Biochemist: The starting design is a 63-residue minibinder against large ribosomal subunit protein uL24 from Geobacter metallireducens.

Target: MLDKKFHVKKGDTVSVIAGKDKSKTGKVIRILPKKDGVLVEGLNMVKRHMRARGNEPGGIVEKENPLHVSNVMLYCDKCKKPVRSKMNVLEDGKKVRVCIKCGDSFDK

Starting binder: GGPPPASTEQYYEAYFEVEDYAEEYGAEELFNIAKEFFEEENARISDDEIREMVDDILDYEAQ

Structure prediction before any mutation:
């Protein structure tokens, strides 16, 4: 089991900073740590062949393909742009990621 | 000698191919599906790495 830490987590809103989806935003739906990959809803779409399953026919569907984590940044809703984060320590000692620009928390 | 190392693209192609079978098969069968994929691609990957892939797929599916 890999014990890797990335700057983004499932559920974060991120912006793509390089490649064909540059400047587009989406929600992280899955982290794939082995190859430093991230699936972002609606971004990096490819066509994939799916098998028939039960009452669902098979066929070609569009699915997200992994992006490398270095090509995404957290998107700050307050600043309306991709930003870096830093750790902030709450009153109870818990550490949360906050926007380096405005201090808004990514960990609600 | 031997085949070149599997690329990240080949790894993910196998990953999602194997995941498509995960509702029907257990770990041993998924391992064999993945191993056959890489053999057909002429791409080198260790048995340990395939097991990690299969384990990751099964852990995600169990959420």
């Amino acid at each position: 089991m890999l014990d890797k830490k990335f700057h983004v987590k499932k559920g974060d809103t991120v912006s793509v900073i390089a490649g064909k989806d540059k400047s587009k935003t989406g929600k992280v739906i899955r982290i794939l740590p082995k190859k430093d990959g991230v699936l972002v809803e609606g971004l990096n779409m490819v066509k994939r062949h799916m098998r028939a399953r039960g009452n669902e026919p098979g066929g070609i569907v569009e699915k997200e393909n992994p992006l490398h984590v270095s090509n995404v940044m957290l998107y700050c809703d307050k600043c309306k742009k991709p930003v870096r984060s830093k750790m902030n320590v709450l009153e109870d000692g818990k550490k949360v990621r906050v926007c380096i620009k405005c201090g808004d928390s990514f960990d609600k | 000698g031997g085949p070149p190392p599997a690329s990240t693209e080949q790894y993910y192609e196998a990953y999602f191919e194997v995941e498509d079978y995960a509702e029907e098969y257990g770990a041993e069968e998924l391992f064999n599906i993945a191993k056959e994929f890489f053999e057909e691609e002429n791409a080198r990957i260790s048995d340990d790495e395939i097991r990690e892939m299969v384990d990751d797929i099964l852990d995600y599916e169990a959420q």

How does it sit?

Structural biologist: Helix 1 lays Y12, Y15 and F16 on a hydrophobic patch formed by target L32, L39 and P66, while its acidic residues pair with target R30, R51 and R53. Helix 3 reaches target R30, K34 and K35. All structures and effects on binding here are a model's predictions, plausible but unmeasured.

Biochemist: What does D20L do in helix 1?

Structural biologist: Binder D20 forms salt bridges and backbone hydrogen bonds with target R51 and R53. Leucine gives a poorer predicted binder, with no reliable pose, probably because it cannot pair with the arginines. D20 stays.

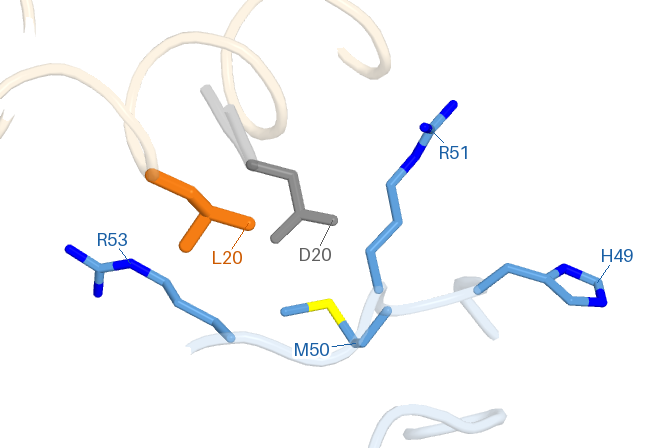
D20L beside target R51 and R53, with the old side chain gray, the new one orange and target residues blue. These views use one predicted model apiece and draw its polar contacts as dashes; some don't hold up in repeat predictions, and the text doesn't count them.

Biochemist: And D56E, in helix 3?

Structural biologist: Binder D56 only grazes target R30 and L32. The modelled interaction gets stronger, and this becomes the working design. E56 rests against target P33, presumably thanks to its extra methylene.

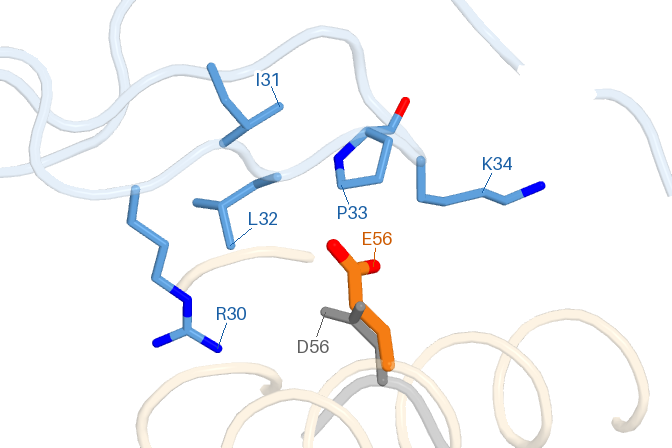
D56E near target R30, L32 and P33.

Biochemist: What about A6V, E24R and E56D together?

Structural biologist: Binder A6, in a loop, has no lasting contact; E24 pairs with target R51, and E56 touches target P33. The variant scores far below the working design and has no dependable pose. Placing arginine near R51 and shortening residue 56 could both hurt.

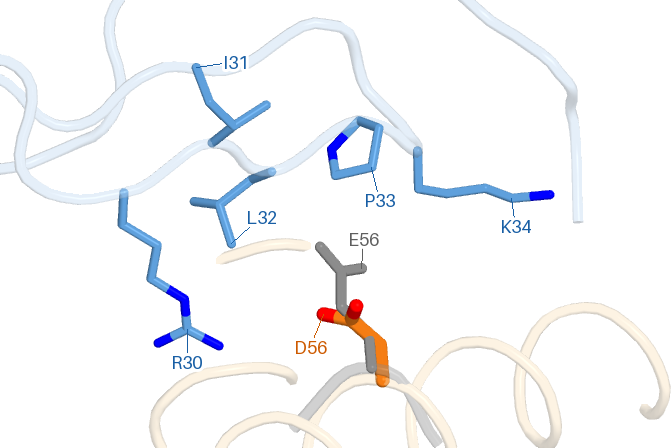
E56D near target L32, P33 and K34.

Biochemist: And E56Y alone?

Structural biologist: This replaces the glutamate lying against target P33. It is expected to reduce affinity sharply. The model cannot place the binder with confidence; perhaps the ring is too bulky beside this target loop.

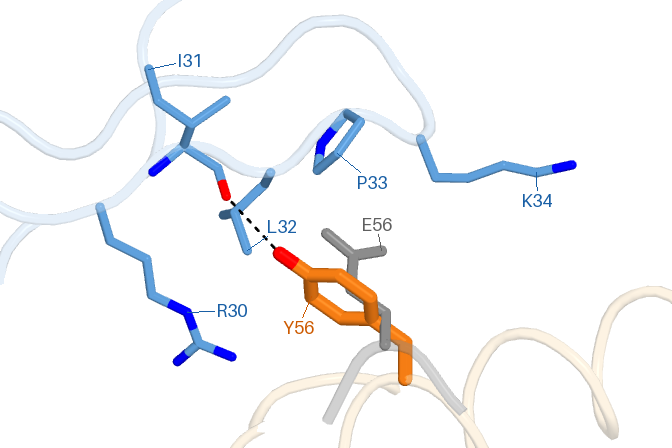
E56Y near target L32, P33 and K34.

Biochemist: How do Y12F, D20E and Y21R fare?

Structural biologist: Binder Y12 contacts target L32, K35 and P66, D20 holds target R51 and R53, and Y21 leans on that R51. The result is a poorer predicted binder, so we leave it. F12 keeps its partners, but the pose shifts: E20 meets target M50 and K63, and R21 meets target R51, R53 and E56. Binder T8 and E17 gain contacts while E24 and E49 lose their salt bridges, possibly an unfavorable trade.

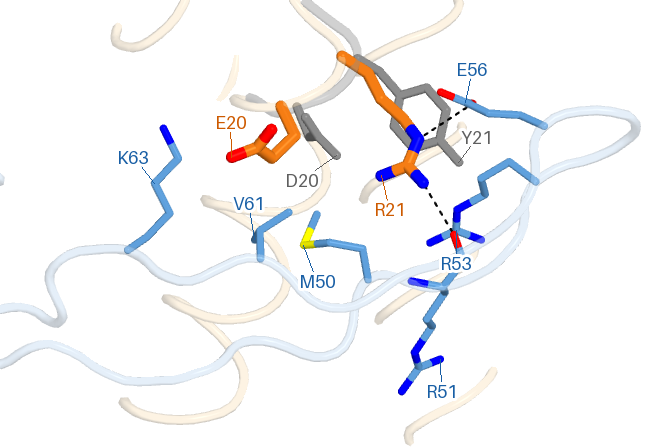
D20E and Y21R near target M50, R51, E56 and K63, with the old binder laid onto the new pose.

Biochemist: What happens with Y11A, E49V and Y60R?

Structural biologist: Binder Y11 and E49 engage target K34 and K35, and Y60 lies against target R30. This variant is much less likely to bind, by the model, and its placement is uncertain. Losing either ring or the salt bridge to K35 might contribute.

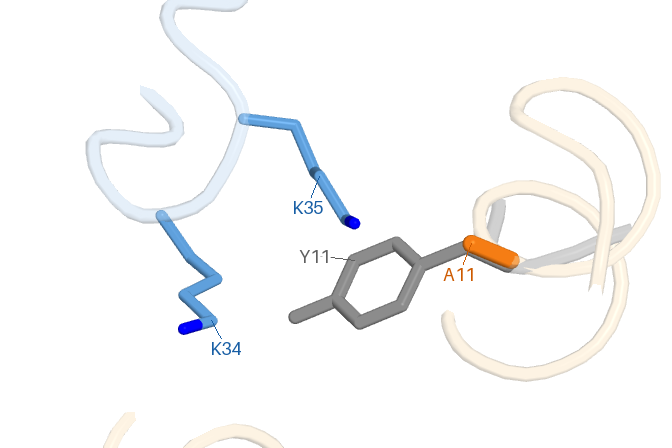
Y11A near target K34 and K35, with the variant laid onto the earlier pose.

Biochemist: And Y60R by itself?

Structural biologist: Only the ring against target R30 is replaced. The modelled interaction gets much weaker, with no trustworthy pose. This substitution alone suffices for a large loss, plausibly because it sets one positive charge against another.

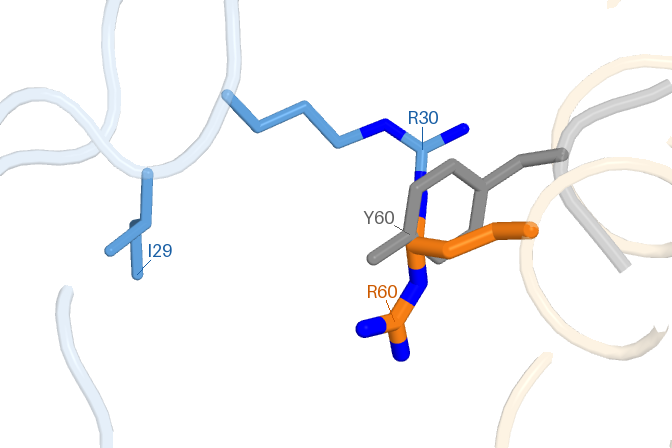
Y60R beside target I29 and R30.

Biochemist: The next step is Y12W. What happens?

Structural biologist: Binder Y12 sits on target L32, K35 and P66. Tryptophan is expected to enhance affinity, and joins E56 in the working design. It keeps those partners and adds target G37, suggesting that the larger ring covers the patch more fully. Binder E56 gains contact with target L32 and a hydrogen bond to the K34 backbone, although Y11 and Y15 lose some packing.

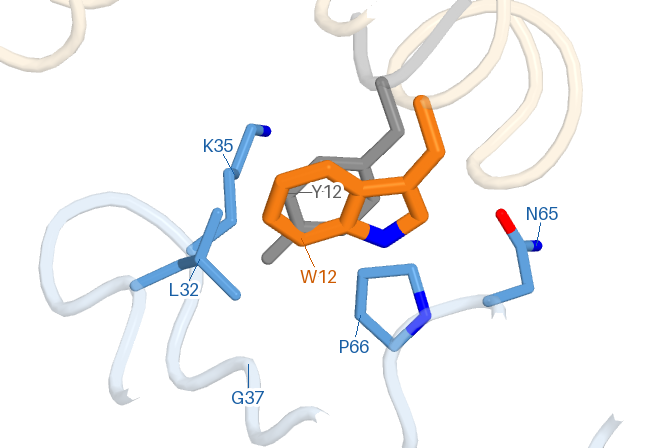
Y12W among target L32, K35, G37 and P66.

Biochemist: What about W12Y, Y25R and D59E?

Structural biologist: Binder W12 covers that patch, while Y25 and D59 have no regular partners. The combination scores below the working design. Y12 misses target G37, binder E56 loses its backbone hydrogen bond, and R25 and E59 find no steady contact. Undoing the tryptophan is the likeliest cause, and W12 stays.

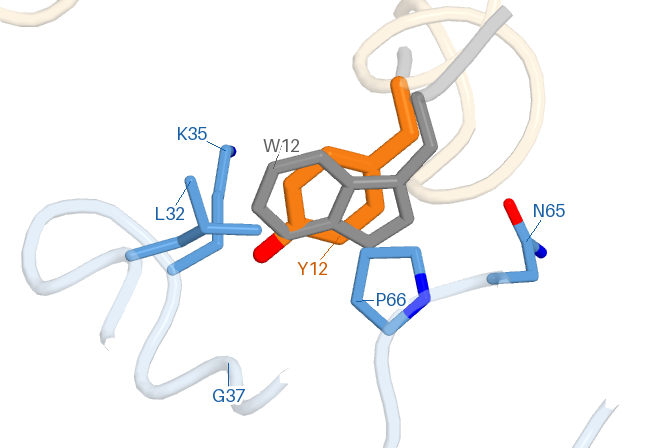
W12Y among target L32, K35, G37 and P66.

Biochemist: And E17F, Y60W and E61V?

Structural biologist: Binder E17 brushes target H49, Y60 lies on target R30, and E61 has no stable contact. This is a better predicted binder, and all three are carried forward. W60 still lies on R30, while F17 and V61 touch nothing consistently. The contacts do not explain the gain or single out one substitution.

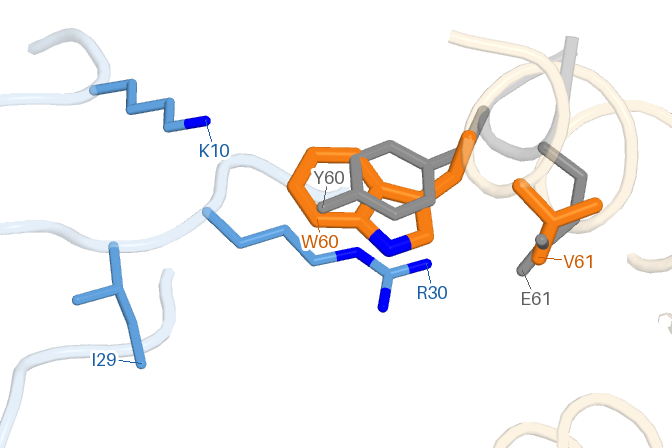
Y60W and E61V with target K10, I29 and R30.

Biochemist: What does F16D do?

Structural biologist: Binder F16 nestles among target L32, L39, R48 and P66. With aspartate, the design is far less likely to bind, by the model, and has no settled pose. Burying a charge on this mostly nonpolar surface is probably costly.

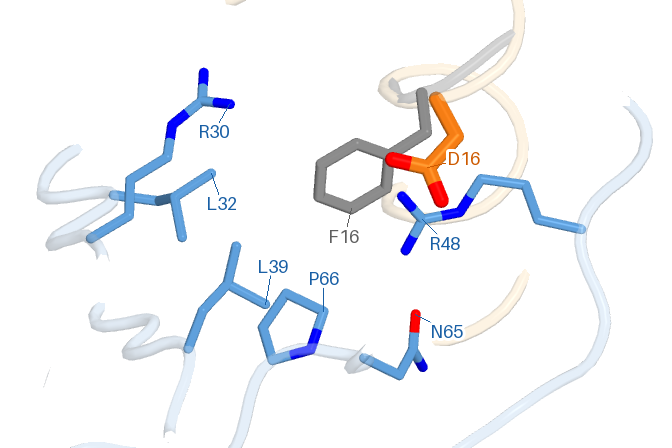
F16D near target L32, L39, R48 and P66, with the variant laid onto the earlier pose.

Biochemist: And F16Y?

Structural biologist: This adds just a hydroxyl to the ring in that same site. It scores far below the working design, and its pose is unreliable. Aromaticity is apparently not enough; the hydroxyl may lack room or a hydrogen-bond partner.

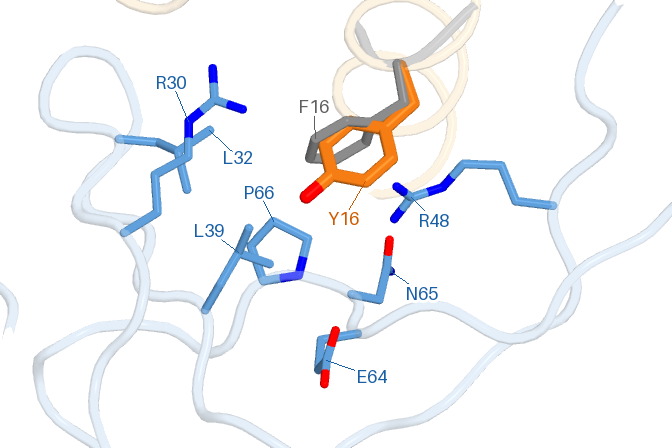
F16Y near target L39, R48 and P66, overlaid on the earlier pose.

Biochemist: What about F16Q?

Structural biologist: Here a neutral amide replaces the ring between the target's leucines and proline. It gives a much poorer predicted binder, again without a convincing placement. Together these variants suggest a need for a closely fitting nonpolar side chain, and F16 stays.

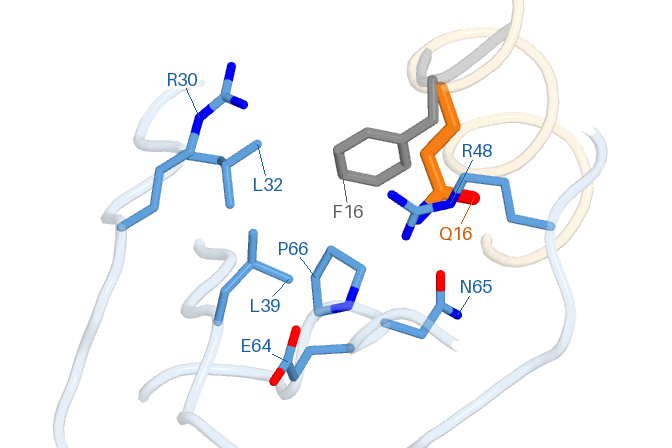
F16Q near target L32, L39 and P66, overlaid on the earlier pose.

Biochemist: How does D20E fare alone?

Structural biologist: Binder D20 now hydrogen-bonds with target R51 and forms a salt bridge with R53. Predicted binding is about the same, so D20 is kept. E20 loses the salt bridge but retains the R51 hydrogen bonds, adds one to R53 and touches target M50, which may compensate.

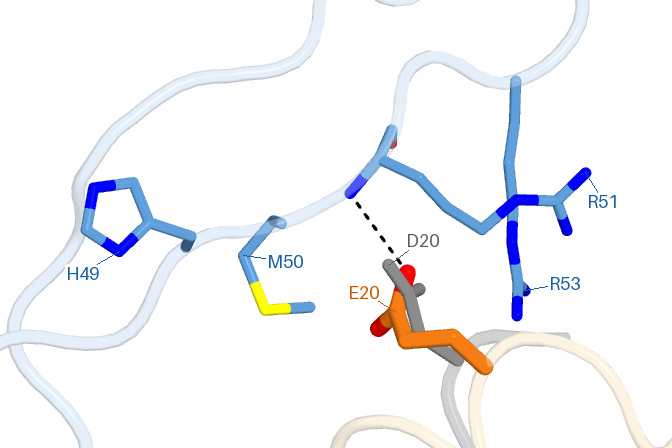
D20E beside target M50, R51 and R53.

Biochemist: And D20K, E52Y and E56Y?

Structural biologist: Binder D20 holds those arginines, E52 skims target K34, and E56 lies along target L32, P33 and K34. The modelled interaction gets far weaker, leaving no clear pose. Lysine may repel the arginines, and E56Y was already harmful alone in an earlier design.

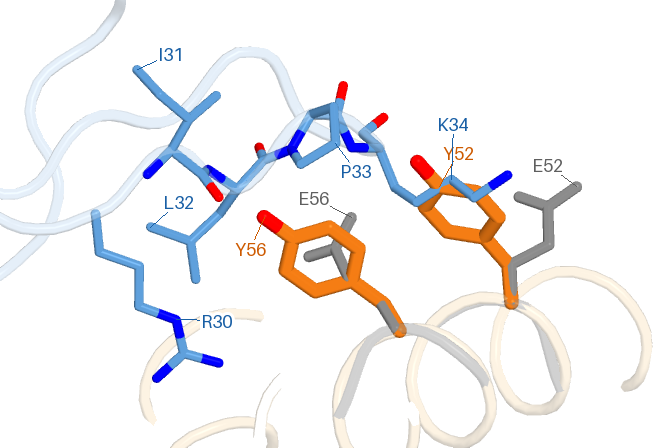
E56Y and E52Y near target L32, P33 and K34, overlaid on the earlier pose.

Biochemist: What does E52S do?

Structural biologist: Binder E52 has only a marginal contact with target K34. Serine scores level with the working design and is not adopted. It hydrogen-bonds to K34, perhaps exchanging one modest attraction for another.

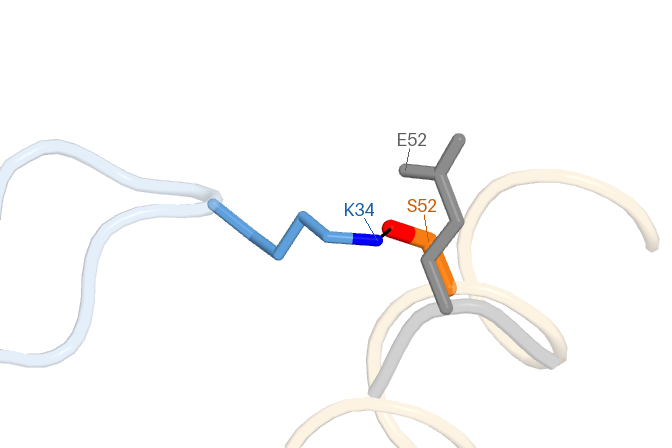
E52S beside target K34.

Biochemist: What about Y15W, F16L and E49W?

Structural biologist: Binder Y15 hydrogen-bonds to target R30 and touches L32, F16 occupies the hydrophobic patch, and E49 pairs with target K35. The set is expected to reduce affinity greatly, and the pose is doubtful. Altered packing or lost polar contacts could be responsible; this step cannot separate them.

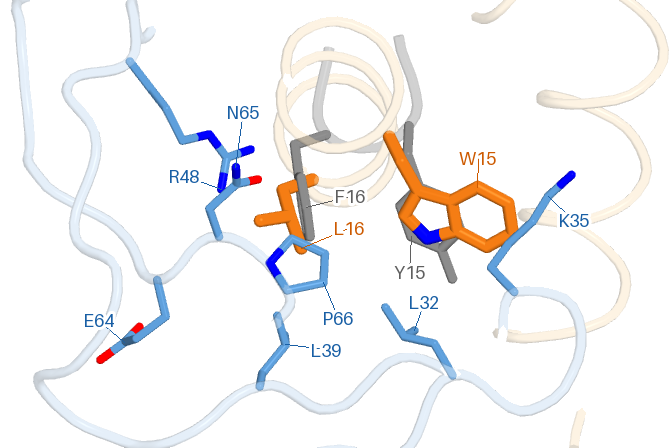
F16L and Y15W near target L32, L39, R48 and P66.

Biochemist: And Y11W, D20S and E52W?

Structural biologist: Binder Y11 rests on target K35, D20 engages target R51 and R53, and E52 hardly reaches target K34. The variant scores far below the working design, with no secure placement. Serine removes a charge and the tryptophans may crowd the lysine loop, but neither effect is isolated.

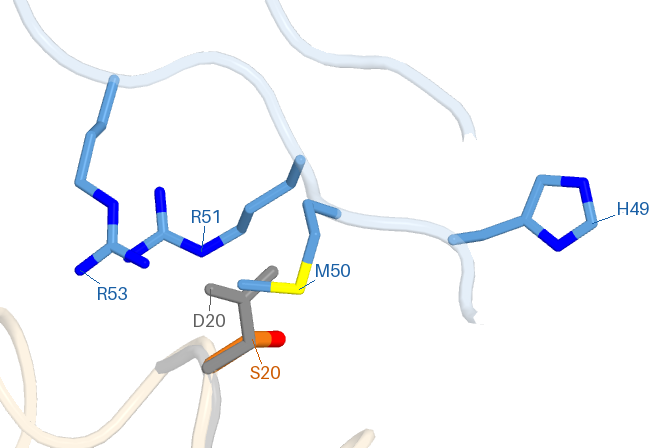
D20S near target R51 and R53, overlaid on the earlier pose.

Biochemist: Which design comes out best overall?

Structural biologist: The one carrying Y12W, E17F, D56E, Y60W and E61V. It is a far better predicted binder than the start, with a confidently modelled interface.

Final binder: GGPPPASTEQYWEAYFFVEDYAEEYGAEELFNIAKEFFEEENARISDDEIREMVDEILDWVAQ

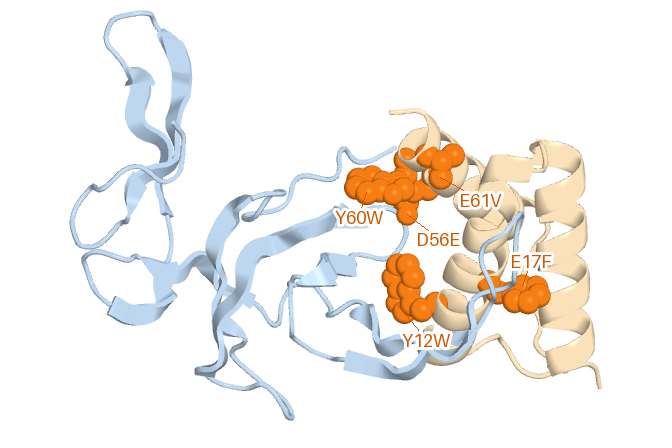
The final complex, with the target pale blue, the binder pale orange and side chains that differ from the start as orange spheres.

Biochemist: So what does this target want from a binder?

Structural biologist: The predictions favor an aromatic center flanked by acids. On the patch around target L32, L39 and P66, they prefer phenylalanine at binder position 16 and tryptophan at 12, with Y11 and Y15 alongside. Position 60 suits an aromatic ring against target R30, and 56 suits glutamate along target P33 and K34.

Position 20 takes either aspartate or glutamate facing target R51 and R53, while binder E19, E23, E24 and E49 supply further salt bridges. Position 52 tolerates serine. The predictions argue against polar groups at 16, even a hydroxyl, and against leucine at 20, tyrosine at 56 and positive charges facing the target's arginines.